Researcher: The target is a GRAM domain-containing protein from Thermoplasmata: MIELEKGERVMLEKSANLRGAHRKVPGTLTITNRKLHFIPFLSHRSVTVCMEDIAGVEFVNGLIKKMKVTTEDREYVFSIREAAHVVSLVKALIGSPQDL
The starting binder is: MSDEELDDLEEILMMMASALSEKEYKENEKDAIEFLEKLKDKIKSKEELKKWLERLVRDEPVFAKVNLDKLFEFIDNN

A model of the two together, with the target as the first chain:
């Protein structure tokens, strides 16, 4: 269960796969106006990326469409339905967090 | 089909398995069928692909709610 702060809203919740070191990890990606939150399907160990820490968001075209999220320390690669649309949403949230 | 293409198919099945609603499940199922349609000329054996899918779904707990009937229907007719 994701905890939301005052003024934080869920913008999108979708199944996704997160690229791991050895295997892809299926789970749920929740996007709010403050963060990306990923909960693995068979685990409760979540991954959180705050919008303020995101240095770049890219659509990766291919057979499986992906969203690549870059922070100062690492990259997160999500395989997700309608990835181009998801990338556009995240870019908008980074650019105008208060309007969302 | 190449190993990369089979890995991609497995990834779409993972998205079906983790779907949050019937709507999302059906959307992901449609993606799997569209993926197979794009690669239908690369399917060397319909029977071997169906066996591969059955073994994958049987052997991994993550796929417990995945139903292959629609994919099999597509494979049999194409």
């Amino acid at each position: 269960m994701i905890e939301l702060e005052k003024g934080e809203r869920v913008m999108l919740e979708k199944s996704a796969n997160l690229r791991g070191a050895h295997r892809k990890v299926p789970g749920t990606l929740t996007i709010t106006n403050r963060k990306l939150h990923f909960i693995p399907f068979l685990s409760h160990r979540s991954v959180t990326v705050c919008m303020e820490d995101i240095a770049g968001v890219e659509f990766v075209n291919g057979l499986i469409k992906k969203m690549k999220v870059t922070t100062e320390d690492r990259e997160y690669v999500f395989s997700i339905r309608e990835a181009a649309h998801v990338v556009s949403l995240v870019k908008a949230l980074i650019g105008s967090p208060q309007d969302l | 089909m190449s190993d990369e293409e089979l890995d991609d198919l497995e990834e779409i099945l993972m998205m079906m398995a983790s779907a949050l609603s019937e709507k999302e499940y059906k959307e992901n199922e449609k993606d799997a069928i569209e993926f197979l349609e794009k690669l239908k000329d690369k399917i060397k054996s319909k029977e071997e692909l169906k066996k591969w899918l059955e073994r994958l779904v049987r052997d991994e707990p993550v796929f417990a709610k995945v139903n292959l009937d629609k994919l099999f229907e597509f494979i049999d007719n194409n």

Modeller: All structures and binding outcomes here are predictions, with no measurements behind them.

Researcher: What does changing the binder's valine 62 to methionine do?

Modeller: It is predicted to be neutral. The loop residue Val62 rests against target Phe41 and Leu42. Methionine keeps both and reaches target Pro26, while binder Leu20 loses touch with target Lys14. The starting binder remains the template.

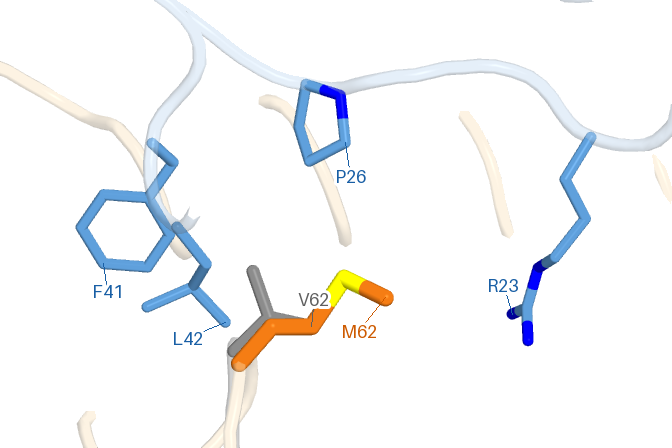
Valine 62 to methionine, with the old side chain gray, the new one orange, and target residues including Pro26, Phe41 and Leu42 blue. Throughout, dashed lines are the polar contacts of just the one model drawn; some don't hold up in repeat predictions, and the text doesn't count them.

Researcher: And serine 18 to glycine with aspartate 31 to lysine?

Modeller: That design underperforms in silico. In the template, Ser18 touches target Phe41 and Asp31 forms a salt bridge with target Arg81. No reliable bound structure emerges. Glycine may loosen the first helix, or lysine may repel the arginine.

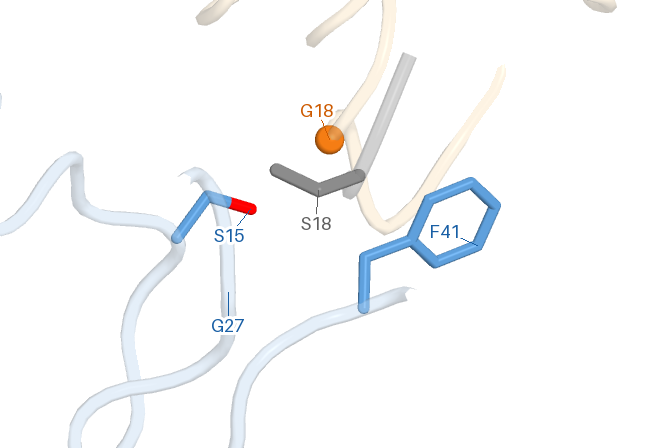
Serine 18 to glycine, near target Ser15, Gly27 and Phe41.

Researcher: What about methionine 15 to isoleucine with phenylalanine 35 to tyrosine?

Modeller: Predicted binding is weaker. Binder Met15 lies against target Ile80 and Arg81, and binder Phe35 against target Leu63. The new contacts are uncertain, so either isoleucine's branching or tyrosine's hydroxyl could be responsible.

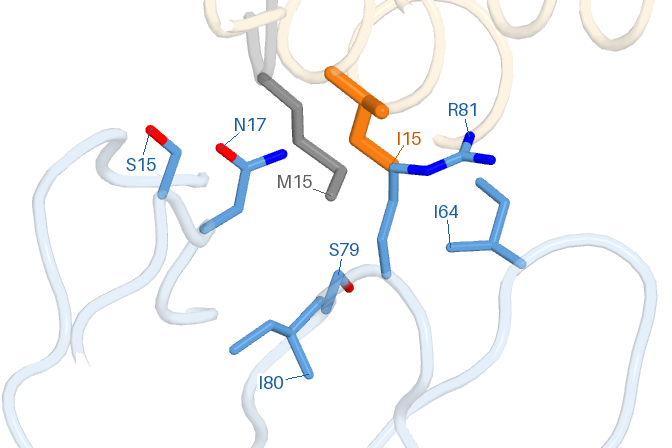
Methionine 15 to isoleucine, near target Ile80 and Arg81.

Researcher: Glutamate 11 to lysine?

Modeller: The modelled interface deteriorates sharply. Glu11, on the first helix, hydrogen-bonds to target Asn17 and Ser79 and touches target Lys24. The lysine design cannot be placed with confidence. It probably disrupts those bonds and brings like charges together.

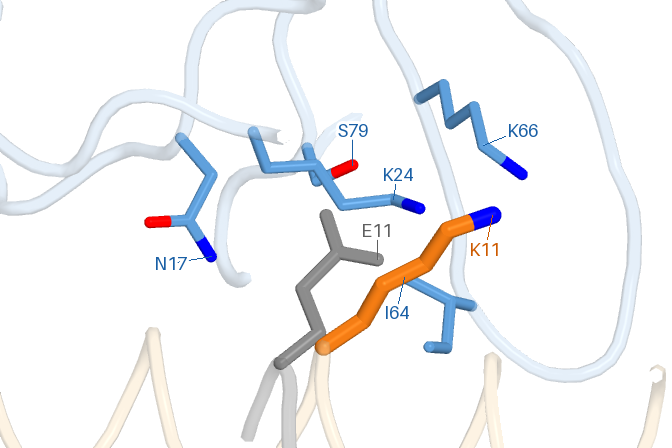
Glutamate 11 to lysine, near target Asn17, Lys24 and Ser79.

Researcher: How does alanine 17 to glutamate fare?

Modeller: It is predicted to be deleterious. Binder Ala17 only grazes target Phe41, and glutamate's placement is uncertain, so the contacts do not explain the loss.

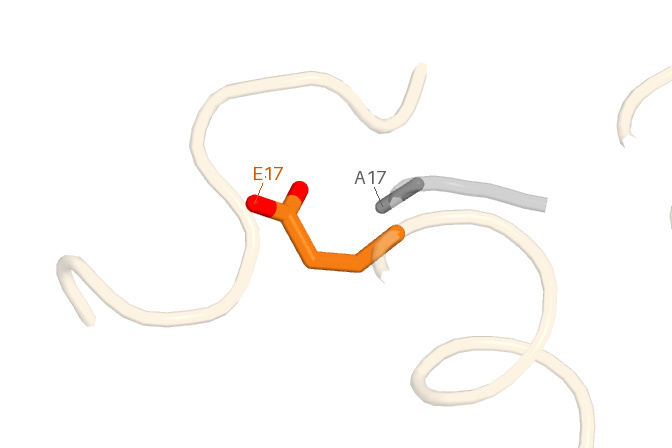
Alanine 17 to glutamate, with no target residue close enough to draw.

Researcher: Methionine 15 to glutamine?

Modeller: Predicted binding is about the same, so the template stays. Packing against target Ile80 and Arg81 gives way to a hydrogen bond with the backbone of target Ser79. The polar contact apparently makes up for the lost packing.

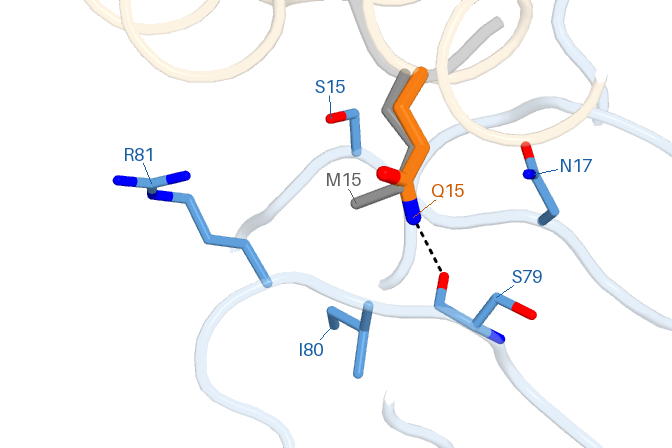
Methionine 15 to glutamine, near target Ser79, Ile80 and Arg81.

Researcher: What happens with methionine 14 to histidine?

Modeller: This design underperforms in silico. Binder Met14 lies across target Asn17 and Pro26. Histidine yields no dependable complex, perhaps because a rigid, polar ring follows that surface less well than a flexible, nonpolar chain.

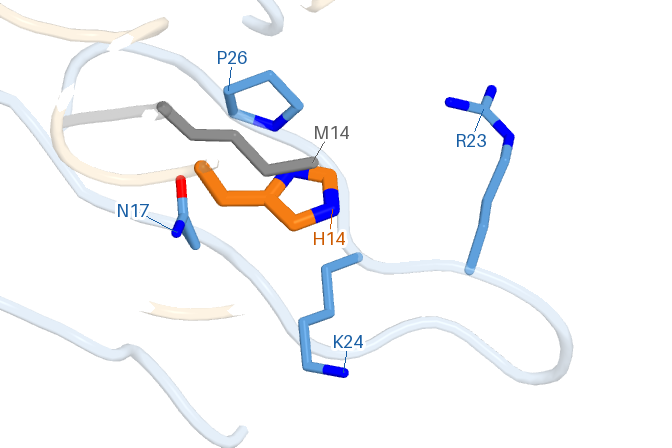
Methionine 14 to histidine, near target Asn17 and Pro26.

Researcher: And methionine 14 to arginine with glutamate 27 to arginine?

Modeller: Predicted binding is much weaker. The substitutions put at risk both Met14's packing and Glu27's salt bridge to target Arg81. The new arrangement is unresolved, but repulsion from target Lys24 and Arg81 is plausible. Neither substitution can be singled out.

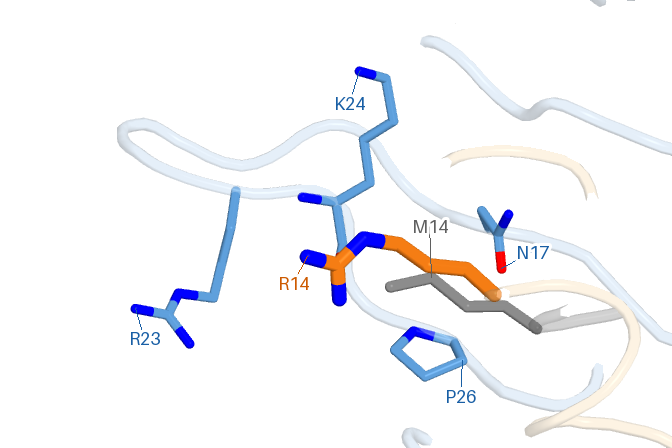
Methionine 14 to arginine, near target Arg23, Lys24 and Pro26.

Researcher: Serine 18 to threonine with glutamate 27 to arginine?

Modeller: The modelled interface deteriorates. Binder Ser18 and Glu27 meet target Phe41 and Arg81 respectively, and their replacements have no trustworthy placement. Arginine facing arginine is a likely cause, though this pair does not isolate it.

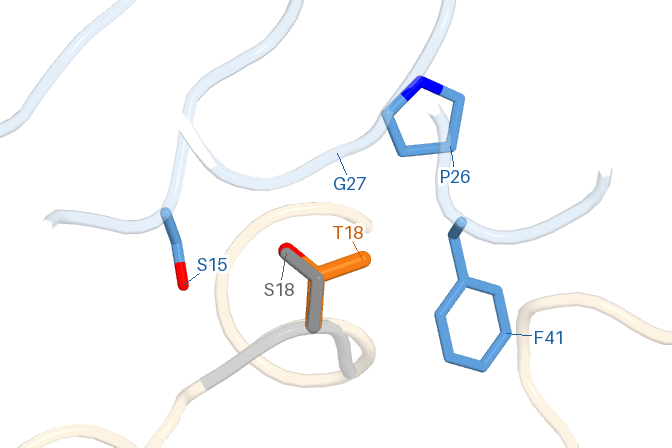
Serine 18 to threonine, near target Ser15 and Phe41.

Researcher: What of leucine 20 to alanine with glutamate 24 to threonine?

Modeller: The pair is predicted to be deleterious. Leu20, in a binder loop, covers target strand residues Glu13, Lys14 and Thr28, while binder Glu24 hydrogen-bonds to target Ser15. Shorter side chains may fail to reach these partners, although the new contacts are unclear.

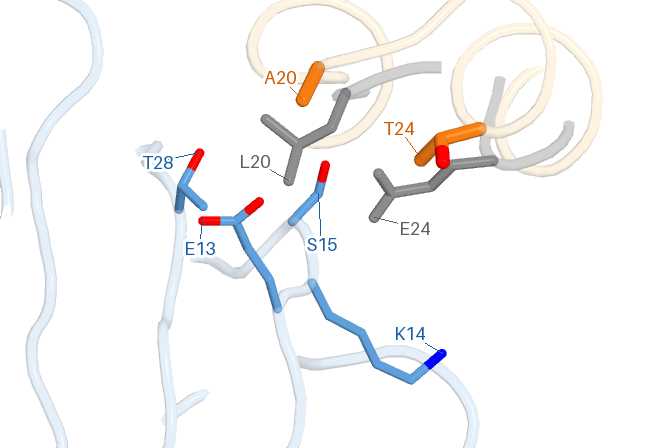
Leucine 20 to alanine and glutamate 24 to threonine, near target Glu13, Lys14, Ser15 and Thr28.

Researcher: Serine 18 to leucine?

Modeller: Predicted binding is weaker. Serine fits beside target Phe41, whereas leucine gives no convincing bound arrangement. An aromatic neighbour often suits leucine, so the obstacle may be lack of room.

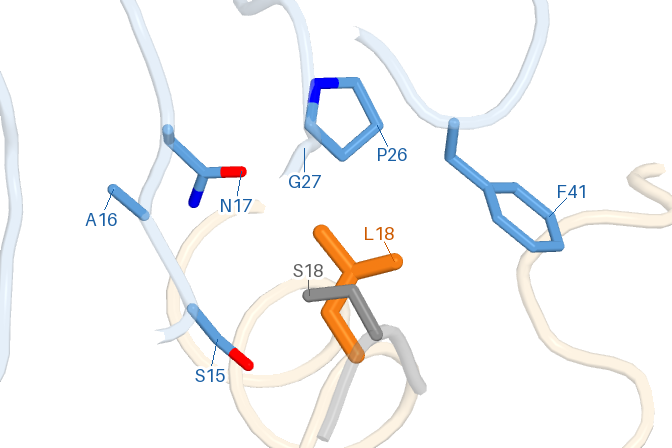
Serine 18 to leucine, near target Ser15, Gly27 and Phe41.

Researcher: How about glutamate 11 to aspartate?

Modeller: This design outperforms the starting binder in silico and becomes the template. Asp11 keeps the hydrogen bonds to target Asn17 and Ser79 and adds salt bridges to target Arg19 and Lys24. Binder Asp7 now engages both basic residues too, and binder Glu10 pairs with Lys24, although Met15 leaves target Arg81. The shorter acid seems to seat the helix better against this positive patch.

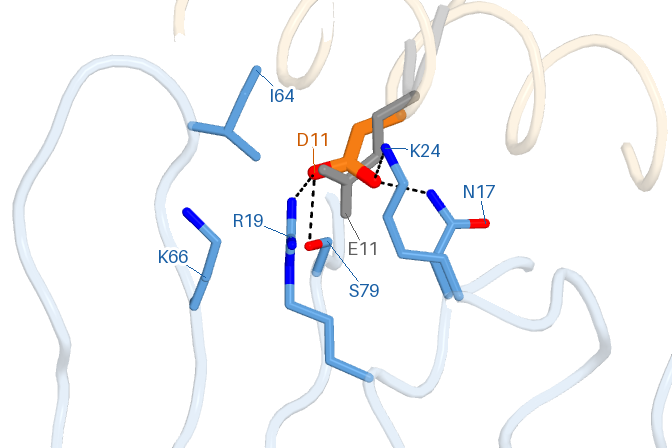
Glutamate 11 to aspartate, near target Asn17, Arg19, Lys24 and Ser79.

Researcher: And methionine 15 to glutamine with asparagine 28 to isoleucine?

Modeller: The modelled interface improves greatly, and both substitutions join Asp11 in the template. Position 15 keeps its backbone hydrogen bond to target Ser15 but stops touching target Ile80. Position 28, on the second helix, trades a hydrogen bond with Ser15 for packing against target Arg81. Binder Ser18 gains a bond to Ser15 as Glu24 loses one, and Asp11 gives up its salt bridge to target Lys24. Glutamine's earlier neutrality hints that isoleucine matters, but that was on another template, so the credit stays with the pair.

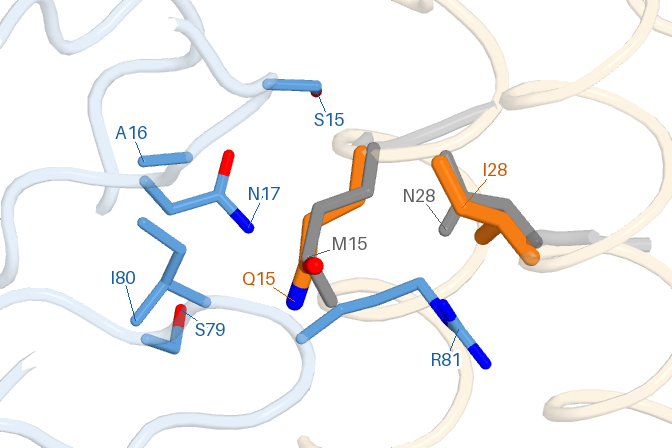
Methionine 15 to glutamine and asparagine 28 to isoleucine, near target Ser15, Ile80 and Arg81.

Researcher: Glutamate 27 to glutamine?

Modeller: It is predicted to be neutral, and the template is unchanged. Glutamine still leans on target Arg81 without the salt bridge. That charge appears dispensable, perhaps because binder Asp31 also pairs with the arginine.

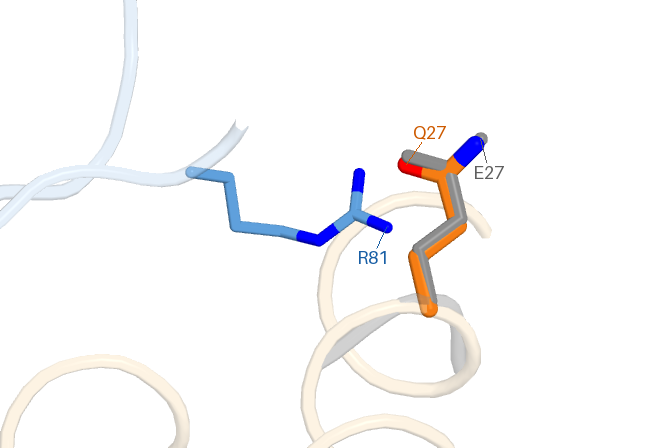
Glutamate 27 to glutamine, beside target Arg81.

Researcher: What about glutamine 15 to serine with aspartate 31 to serine?

Modeller: That design underperforms badly in silico. The template's Gln15 bonds through its backbone to target Ser15, and Asp31 both touches and pairs with target Arg81. No credible complex results. Serine cannot form that salt bridge, and the smaller residue at 15 may leave a gap, but the two effects cannot be separated.

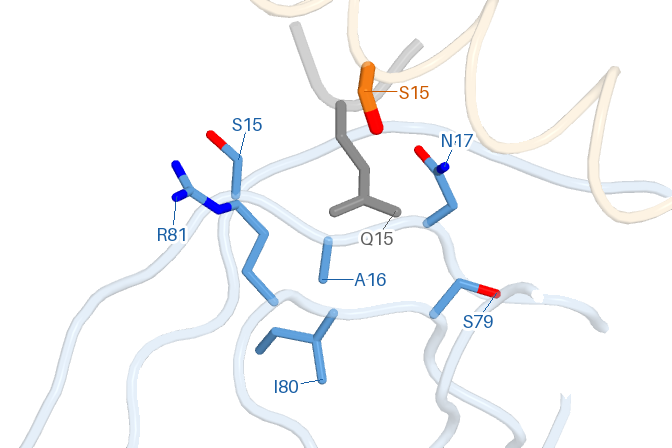
Glutamine 15 to serine, near target Ser15, Ser79 and Arg81.

Researcher: Serine 18 to threonine with glutamate 27 to asparagine?

Modeller: Predicted binding is stronger, making this the template. Thr18 retains serine's hydrogen bond to target Ser15 and its contact with target Phe41, but drops a bond to the backbone of target Gly27. Asn27 touches target Arg81 without a salt bridge. Binder Glu24 and Ile28 lose their packing against Ser15 and Arg81 respectively. These losses do not explain the gain, and neither substitution is isolated. Threonine's earlier setback may therefore reflect the accompanying arginine or the older template.

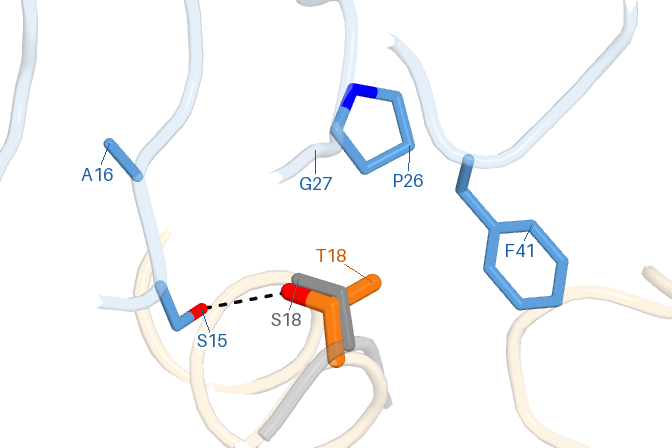
Serine 18 to threonine, near target Ser15, Gly27 and Phe41.

Researcher: Which design is best overall?

Modeller: This latest one, which far outperforms the starting binder in silico and has a confidently modelled interface. It carries Asp11, Gln15, Thr18, Asn27 and Ile28: MSDEELDDLEDILMQMATALSEKEYKNIEKDAIEFLEKLKDKIKSKEELKKWLERLVRDEPVFAKVNLDKLFEFIDNN

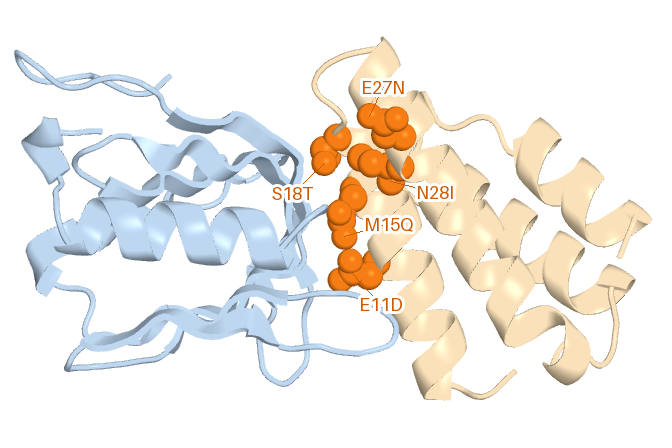
The final complex, with the target pale blue, the binder pale orange and the substituted side chains as orange spheres.

Researcher: So what does this target want from a binder?

Modeller: The predictions favor an acidic first helix, with Asp7, Glu10 and Asp11 facing target Arg19 and Lys24. At position 11, which also bonds to target Asn17 and Ser79, they prefer aspartate to glutamate.

Nonpolar binder residues supply the packing: Met14 on target Pro26, Leu20 on the strands, Ile12 on target Ile64, Phe35 on target Leu63 and Val62 on target Phe41. Position 15 accepts a long side chain, methionine or glutamine. Position 18 suits a small hydroxyl-bearing residue that, like binder Glu24, can bond to target Ser15. At target Arg81, the best design keeps Asp31's charge, while a neutral amide suffices at 27.

The predictions argue against lysine at 11, histidine at 14, glutamate at 17 and leucine at 18. With less certainty, because the substitutions come in pairs, they also disfavor positive charges at 14, 27 and 31, and shortened side chains at 15, 20, 24 and 31.